Fitting a nanobody to a cupin-fold mannose-6-phosphate isomerase

A surface that mixes acidic, basic and small hydrophobic side chains with exposed backbone poses a difficult problem: a binder must match each kind of chemistry within a small area. Our target, a cupin-superfamily mannose-6-phosphate isomerase from Natronorubrum, presents such a site to a nanobody. All structures here are computed, and each outcome is a predicted shift in binding, never a measurement.

Target sequence: MDYSVVDPDELEPIEDRDCDLRLVSKSAGLENVAINRFRAEPGEQLPLAYHYHEQQEEAFIVQSGTLHVETPDGEYEVPAGSVFSVRPEAPQRAYNPADAETAVEVFAIGAPAVRGDAVKYEPDDE

Starting nanobody: DVQLVESGGGLVQPGGSLRLSCAASGRTLSDYGAGWFRQAPGKAREFVVAISWYEKTDDAVSLEGRFTISRDNAKNTVYLQINSLRPEDTAVYYCASESKSRFEPGTEAEEYDYWGQGTLVTVSS

Predicted starting complex, target first:
């Protein structure tokens, strides 16, 4: 398969997620990059937990709404049209705050496409 | 000083069942992945089944689904249920706990820092 067009809205959403997740790159047959489409309603988060990747870098390309990202360095707000990047080993939790007026829609691109790369991050308490 | 202690091994008949336990101290097992490995005499250690902190499981395909992992978080204990026992299941069974809280179950021994001393399962007729 040399070429493909994938409409994320025609894919089945992944079960057991806090928000709507569609696995675009798997449907497209891409092997070296992971591409996922997230749509989070107010109060929903994109990841399963606050986490980091050991090898994968990620780019969050915000299509609509404003993406909020919790990190050990503080909070980031990423408006539509902007890209938020995450280096390997950098913890983050991307979400749409409960008081948001709209859903946030994001394409997340990760490379290399490694499975089992994500590690749960426990922020310092106190 | 994380410690893992396996128990429940013994002599069993072919076709029988056995439940192994792995009690942990010094860490909360549910915060990490846990796995079961086994080593038959003269053989390399092999992966049996694992569970991630997220409770996702994976088992060795060659074992045909006869091995199931579960957890009791209140007892800080991981179990291995072995069904339809065969003579080739005779081995020392080891419990292990992952070094990190990975979302995917670890299937390689290198992903585990903490190991029990093992419990022997002998299948005879």
């Amino acid at each position: 398969m040399d070429y493909s067009v994938v409409d994320p809205d025609e894919l089945e959403p992944i079960e057991d997620r806090d928000c709507d997740l569609r696995l675009v790159s798997k449907s497209a047959g891409l092997e070296n990059v992971a591409i996922n489409r997230f749509r989070a309603e107010p109060g929903e988060q994109l990841p399963l937990a606050y986490h980091y990747h050991e090898q994968q870098e990620e780019a969050f390309i915000v299509q609509s709404g404003t993406l909020h990202v919790e990190t050990p360095d503080g909070e980031y707000e990423v408006p539509a049209g902007s890209v938020f990047s995450v280096r390997p080993e950098a913890p983050q939790r991307a979400y749409n705050p409960a008081d948001a007026e709209t859903a946030v829609e994001v394409f997340a691109i990760g490379a290399p496409a490694v499975r089992g790369d994500a590690v749960k991050y426990e922020p310092d308490d106190e | 000083d994380v410690q893992l202690v396996e128990s429940g091994g013994g002599l069993v008949q072919p076709g029988g069942s056995l439940r192994l336990s792995c009690a942990a101290s010094g860490r909360t097992l549910s915060d990490y992945g846990a796995g079961w490995f086994r080593q038959a005499p003269g053989k390399a250690r092999e992966f049996v089944v694992a569970i991630s902190w997220y409770e996702k499981t994976d088992d060795a395909v060659s074992l045909e689904g006869r091995f199931t992992i579960s957890r009791d978080n209140a007892k800080n204990t991981v179990y291995l249920q072995i069904n339809s026992l065969r003579p080739e299941d005779t081995a020392v069974y080891y419990c292990a706990s992952e070094s990190k809280s990975r979302f995917e179950p670890g299937t390689e021994a290198e992903e585990y820092d903490y190991w029990g001393q093992g419990t022997l399962v002998t299948v005879s007729s």

Numbering runs sequentially along each chain, without an antibody scheme. The target's site includes loop residues Leu48, Ala49, Glu54 and Arg115 to Asp117, and strand residues Tyr52 and Ala118 to Lys120. The nanobody meets it with Trp53, Tyr54 and Lys56 in CDR2 and residues 100 to 104 in CDR3. Mutations are always in the nanobody, and each variant is built on and compared with the reference, the best design so far.

Tyr54→Phe/Ser101→Arg is predicted to leave the stability of the complex about the same. Phe54 rests against the target's Leu48, as tyrosine does. Arg101 keeps the main-chain hydrogen bond to the target's Lys120 and gains a salt bridge to its Glu122, but also brings positive charge near Lys120, while the nanobody's Trp53 loses touch with target Ala49. These effects may cancel, and the starting design remains the reference.

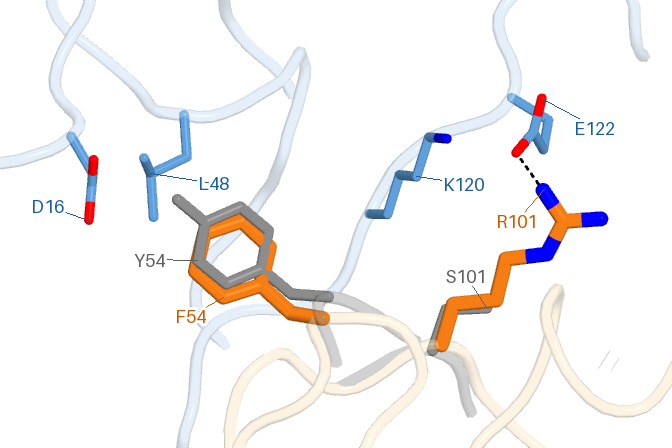
Tyr54→Phe/Ser101→Arg near target Leu48, Lys120 and Glu122, with old side chains gray, new ones orange and target residues blue. These views use one predicted model apiece and draw its polar contacts as dashes; the text counts only contacts that most of the models share.

Phe103→Leu/Glu104→Lys is predicted to destabilize the complex severely. In the reference, Phe103 nestles among the target's Leu48, Ala49, His51, Ala118 and Val119, and Glu104 pairs with its Arg115. The variant cannot be placed reliably, so its contacts are unknown. A lost ring and a reversed charge are both plausible causes.

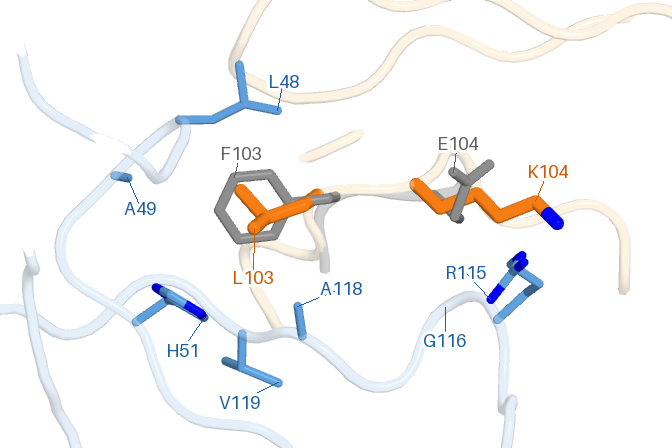
Phe103→Leu/Glu104→Lys with target Leu48, His51, Arg115 and Ala118.

Trp53→Lys alone is also predicted to be strongly destabilizing. The tryptophan lies against the target's Ala49 and Lys120, whereas the lysine variant has no trustworthy binding mode. The likely cost is trading a broad, flat ring for a flexible chain that carries the same charge as Lys120.

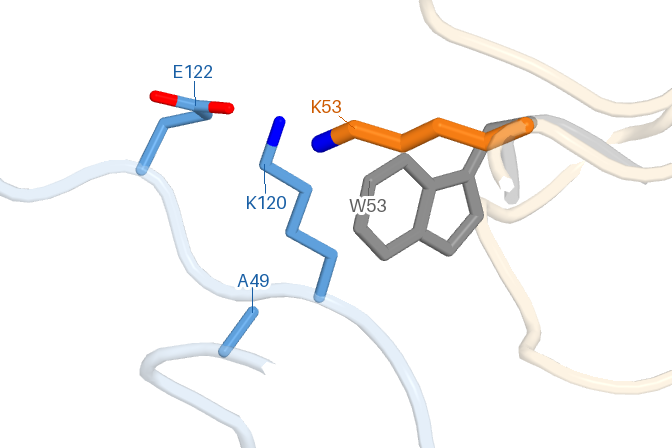
Trp53→Lys, laid onto the earlier design's pose, near target Ala49 and Lys120.

With Lys100→Glu/Ser101→Gly, the prediction is a large destabilization. Lys100 normally forms a salt bridge with the target's Glu54 and leans on its Val119, while Ser101 bonds through its backbone to target Lys120. No dependable arrangement emerges for the variant. Glutamate would face another acid, and glycine could loosen the loop, but the two effects cannot be separated.

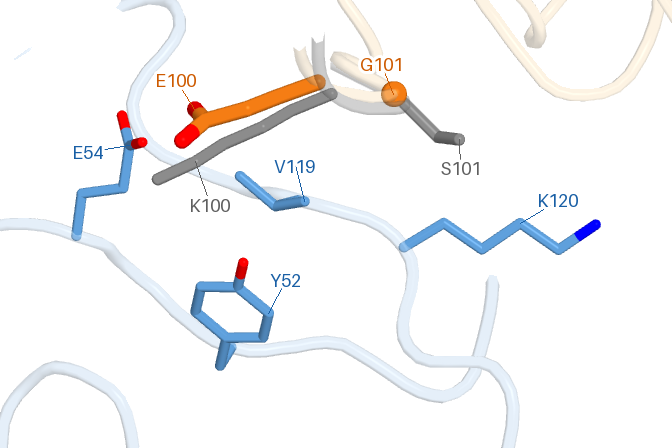
Lys100→Glu/Ser101→Gly, laid onto the earlier design's pose, near target Glu54, Val119 and Lys120.

Lys56→Trp/Glu104→Asp makes little difference to predicted stability. Trp56 removes a positive charge near the target's Arg115 and reaches its Leu48. The shorter Asp104 gives up the Arg115 salt bridge for a hydrogen bond to the backbone of target Gly116, and Phe103 loses contact with target Val119. Gains and losses seem to balance, so the reference is unchanged.

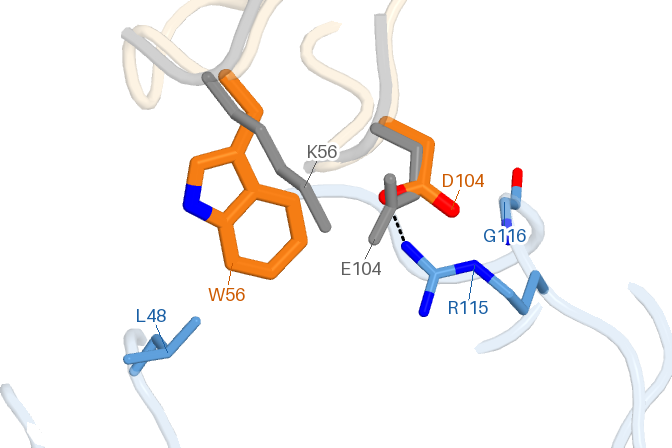
Lys56→Trp/Glu104→Asp with target Leu48, Arg115 and Gly116.

Gly106→Met, in CDR3, is predicted to stabilize the complex greatly. The glycine makes no lasting contact, and methionine only grazes the target's Arg115 and Gly116. More happens nearby: the nanobody's Asp58 gains a salt bridge to Arg115, its Arg102 hydrogen-bonds to the Gly116 backbone, and its Glu104 settles against Arg115. Replacing a flexible glycine may therefore help by holding the loop in a shape that suits its neighbors. This variant becomes the reference.

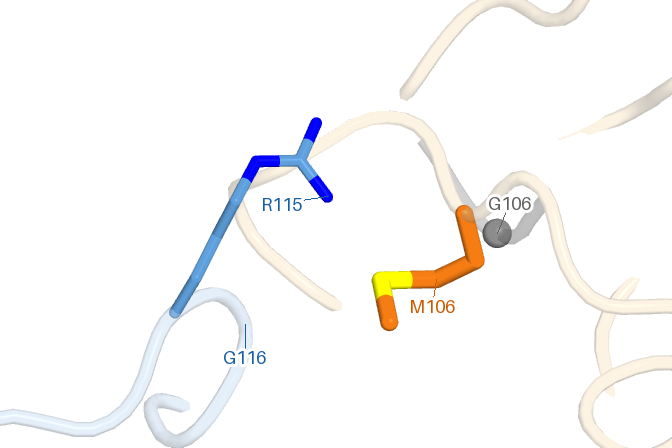
Gly106→Met beside target Arg115 and Gly116.

Tyr54→His/Ser101→Ala is predicted to stabilize the complex further. His54 still touches the target's Leu48, though it lacks the hydrogen bond that Tyr54 makes to the backbone of target Asp16 in the reference. Ala101 preserves both the side-on contact and the main-chain bond with target Lys120, neither of which needs a hydroxyl. The contacts do not explain the gain, and both mutations are carried forward.

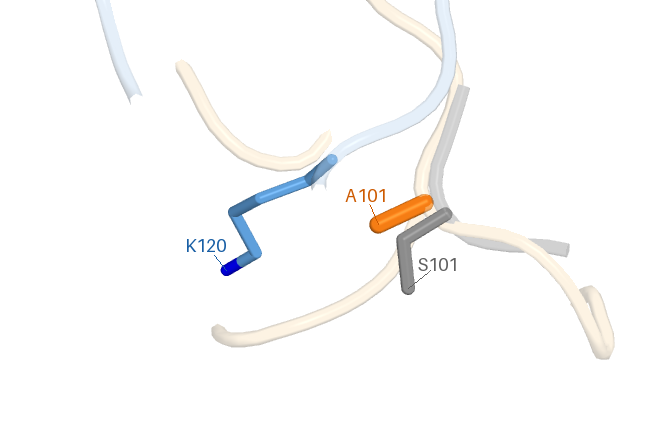
Ser101→Ala beside target Lys120.

For Arg102→Ser/Phe103→Leu, the predicted result is a sharp destabilization. In the reference, Arg102 links the target's Glu54, Gly116 and Val119, and Phe103 covers the adjoining hydrophobic patch. The variant's position on the target is uncertain. Serine has neither the charge nor the reach of arginine, although leucine may share the blame.

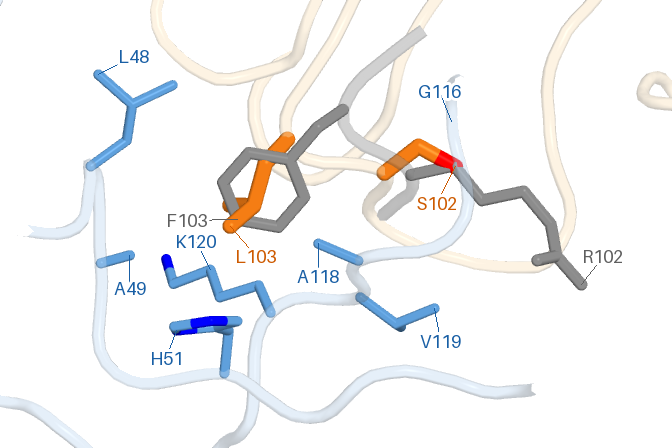
Arg102→Ser/Phe103→Leu with target Leu48, Gly116, Ala118 and Val119.

Phe103→Trp on its own is predicted to destabilize the complex markedly. Tryptophan touches the same target residues as phenylalanine, including Leu48, His51 and Val119, and keeps the main-chain bond to Ala118. The contacts thus offer no explanation, though the larger ring may fit only with strain.

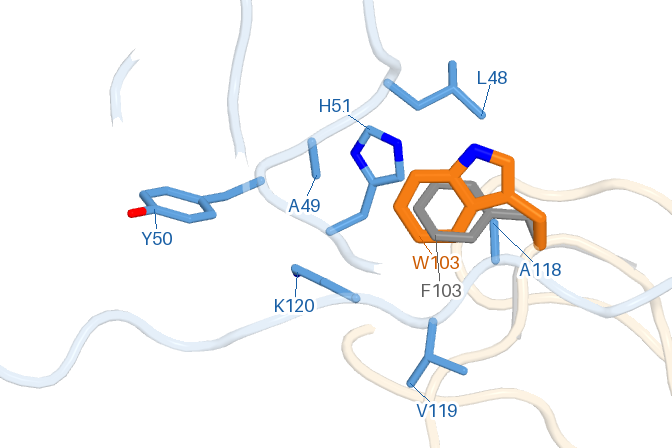
Phe103→Trp among target Leu48, His51, Ala118 and Val119.

Trp53→Glu/Phe103→Gln brings a large predicted destabilization. Glu53 forms a salt bridge with the target's Lys120 but abandons its Leu48 and Ala49. Gln103 retains only Leu48 and Ala118 among the phenylalanine's partners, and Glu104 loses its salt bridge to target Arg115. The new ion pair apparently cannot repay these losses.

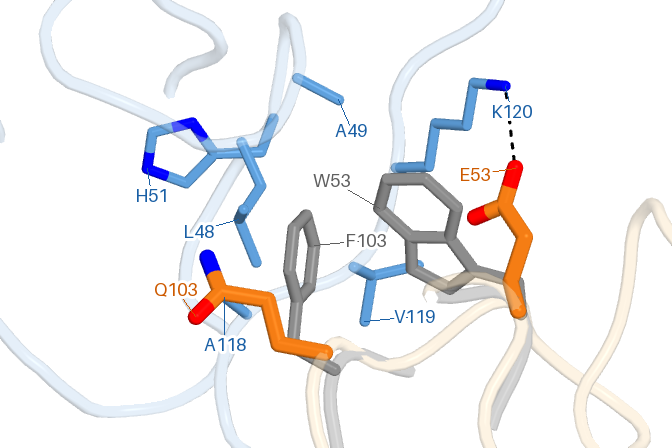
Trp53→Glu/Phe103→Gln with target Leu48, Ala49, Ala118 and Lys120.

Lys100→Val/Phe103→Gln is predicted to destabilize the complex, clearly but less severely. Val100 still meets the target's Val119 but cannot pair with its Glu54. Gln103 again covers less surface while keeping the backbone bond to target Ala118. Either change could be responsible.

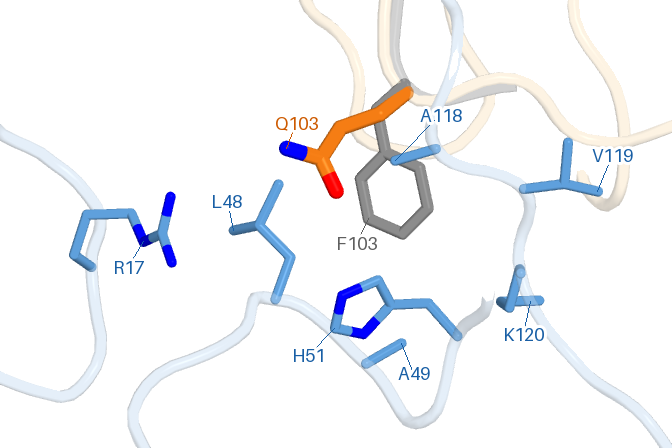
Phe103→Gln with target Leu48, His51 and Ala118.

Trp53→Glu by itself is predicted to destabilize the complex heavily. The salt bridge to the target's Lys120 again replaces the ring's contacts with Leu48, Ala49 and Lys120, and Phe103 loses its main-chain bond to target Ala118. Since both a positive and a negative replacement fare badly, position 53 probably depends on the tryptophan's broad surface.

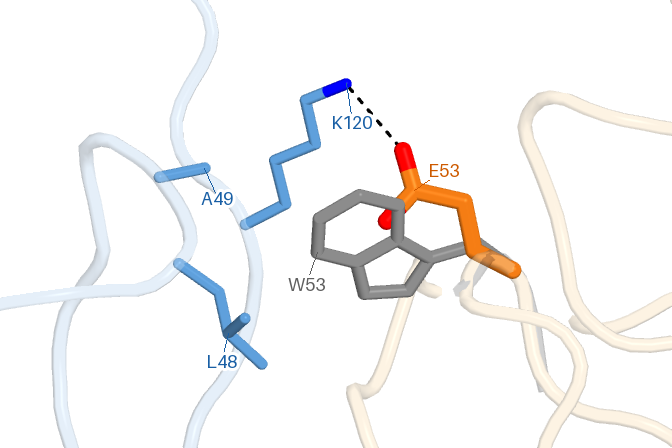
Trp53→Glu near target Leu48, Ala49 and Lys120.

Lys100→Arg/Ala101→Asn is predicted to be highly destabilizing. Arg100 keeps the salt bridge to the target's Glu54 and the contact with its Val119, and Asn101 engages target Lys120 just as alanine does. Nothing in these contacts accounts for the loss, a reminder that retaining the same partners need not mean retaining the same fit.

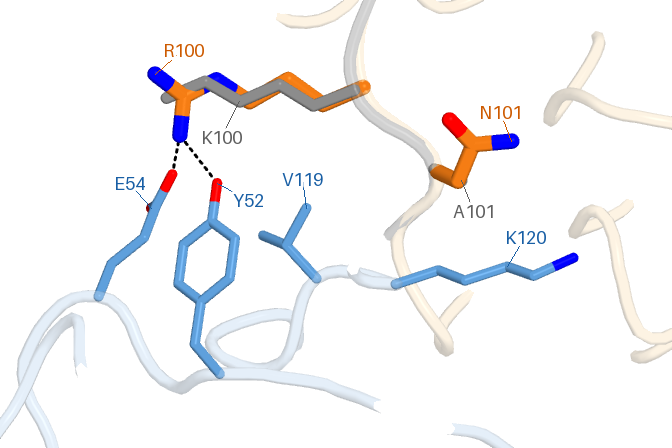
Lys100→Arg/Ala101→Asn with target Glu54, Val119 and Lys120.

Asp31→Gln/Phe103→Asp is predicted to stabilize the complex. In CDR1, Gln31 keeps the backbone hydrogen bond that aspartate makes to the target's Lys120. Asp103 holds on to target Ala118, by contact and by the main-chain bond, but gives up the rest of the hydrophobic patch. The contacts do not explain the improvement, and neither mutation can be credited alone. Both enter the reference, showing that an aromatic ring at 103 is dispensable in this setting.

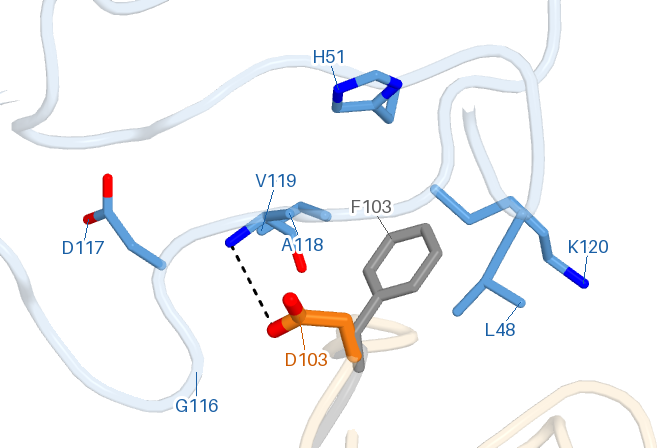
Phe103→Asp with target Leu48, Ala118 and Lys120.

Gln31→Gly/Glu104→Arg is predicted to destabilize the complex substantially. Gly31 no longer holds the target's Lys120. Arg104 still lies against target Arg115 and Gly116, but the salt bridge is gone. The nanobody's Asp58 and Pro105 also lose their bonds to Arg115, and Arg102 loses its bond to Gly116. Placing like charges together plausibly unsettles this network, though the glycine may contribute.

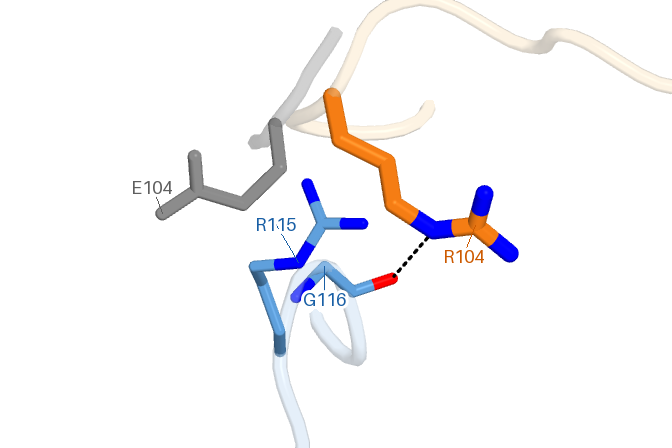
Glu104→Arg beside target Arg115 and Gly116.

With Asp103→Phe/Pro105→Ile, the complex is predicted to be greatly destabilized. The restored ring regains the target's Leu48, His51 and Lys120, Ile105 keeps the backbone bond to target Arg115, and Glu104 gains one to target Gly116. However, the Asp58 salt bridge to Arg115 disappears. Losing proline's rigidity may matter, but this pair does not isolate it.

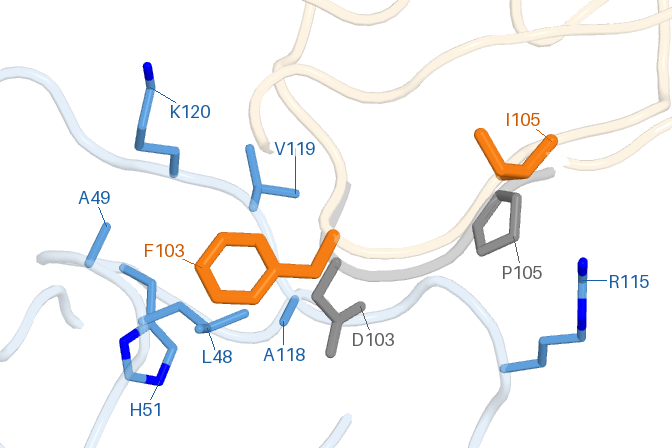
Asp103→Phe/Pro105→Ile with target Leu48, His51, Arg115 and Ala118.

The best design overall carries Asp31→Gln/Tyr54→His/Ser101→Ala/Phe103→Asp/Gly106→Met. Its interface is modelled with confidence, and it is predicted to form a far more stable complex than the starting nanobody.

Final nanobody: DVQLVESGGGLVQPGGSLRLSCAASGRTLSQYGAGWFRQAPGKAREFVVAISWHEKTDDAVSLEGRFTISRDNAKNTVYLQINSLRPEDTAVYYCASESKARDEPMTEAEEYDYWGQGTLVTVSS

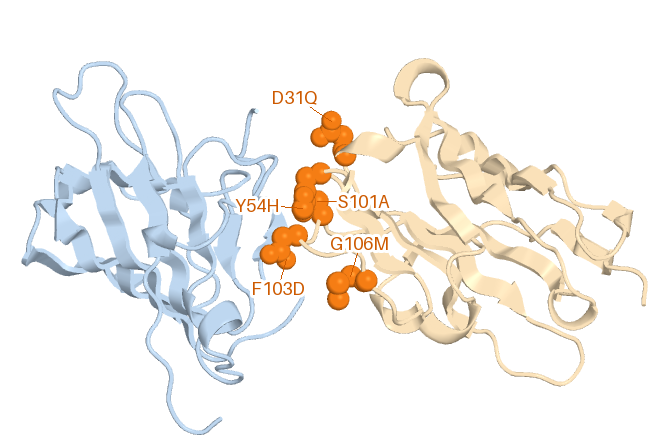
The whole final complex, with the target pale blue, the nanobody pale orange and side chains that differ from the start as orange spheres.

For this target, the predictions favor a CDR3 that hydrogen-bonds along the strand, with the backbones of nanobody residues 101 and 103 meeting target Lys120 and Ala118. They favor Lys100 and Arg102 facing the target's Glu54, and Asp58 and Glu104 facing its Arg115. Trp53 should cover the target's Leu48, Ala49 and Lys120, with a ring at 54 beside Leu48. Methionine in place of glycine at 106 gives the clearest single gain. Gln31, a small Ala101, Asp103 and Pro105 belong to the preferred combination, although their separate contributions are unresolved.

The predictions argue against charged replacements for Trp53 and against tryptophan at 103. Less directly, since the evidence comes from paired mutations, they discourage removing the positive charges at 100 and 102 or putting one at 104. They favor keeping the backbone bonds and matched charges intact over simply adding contacts.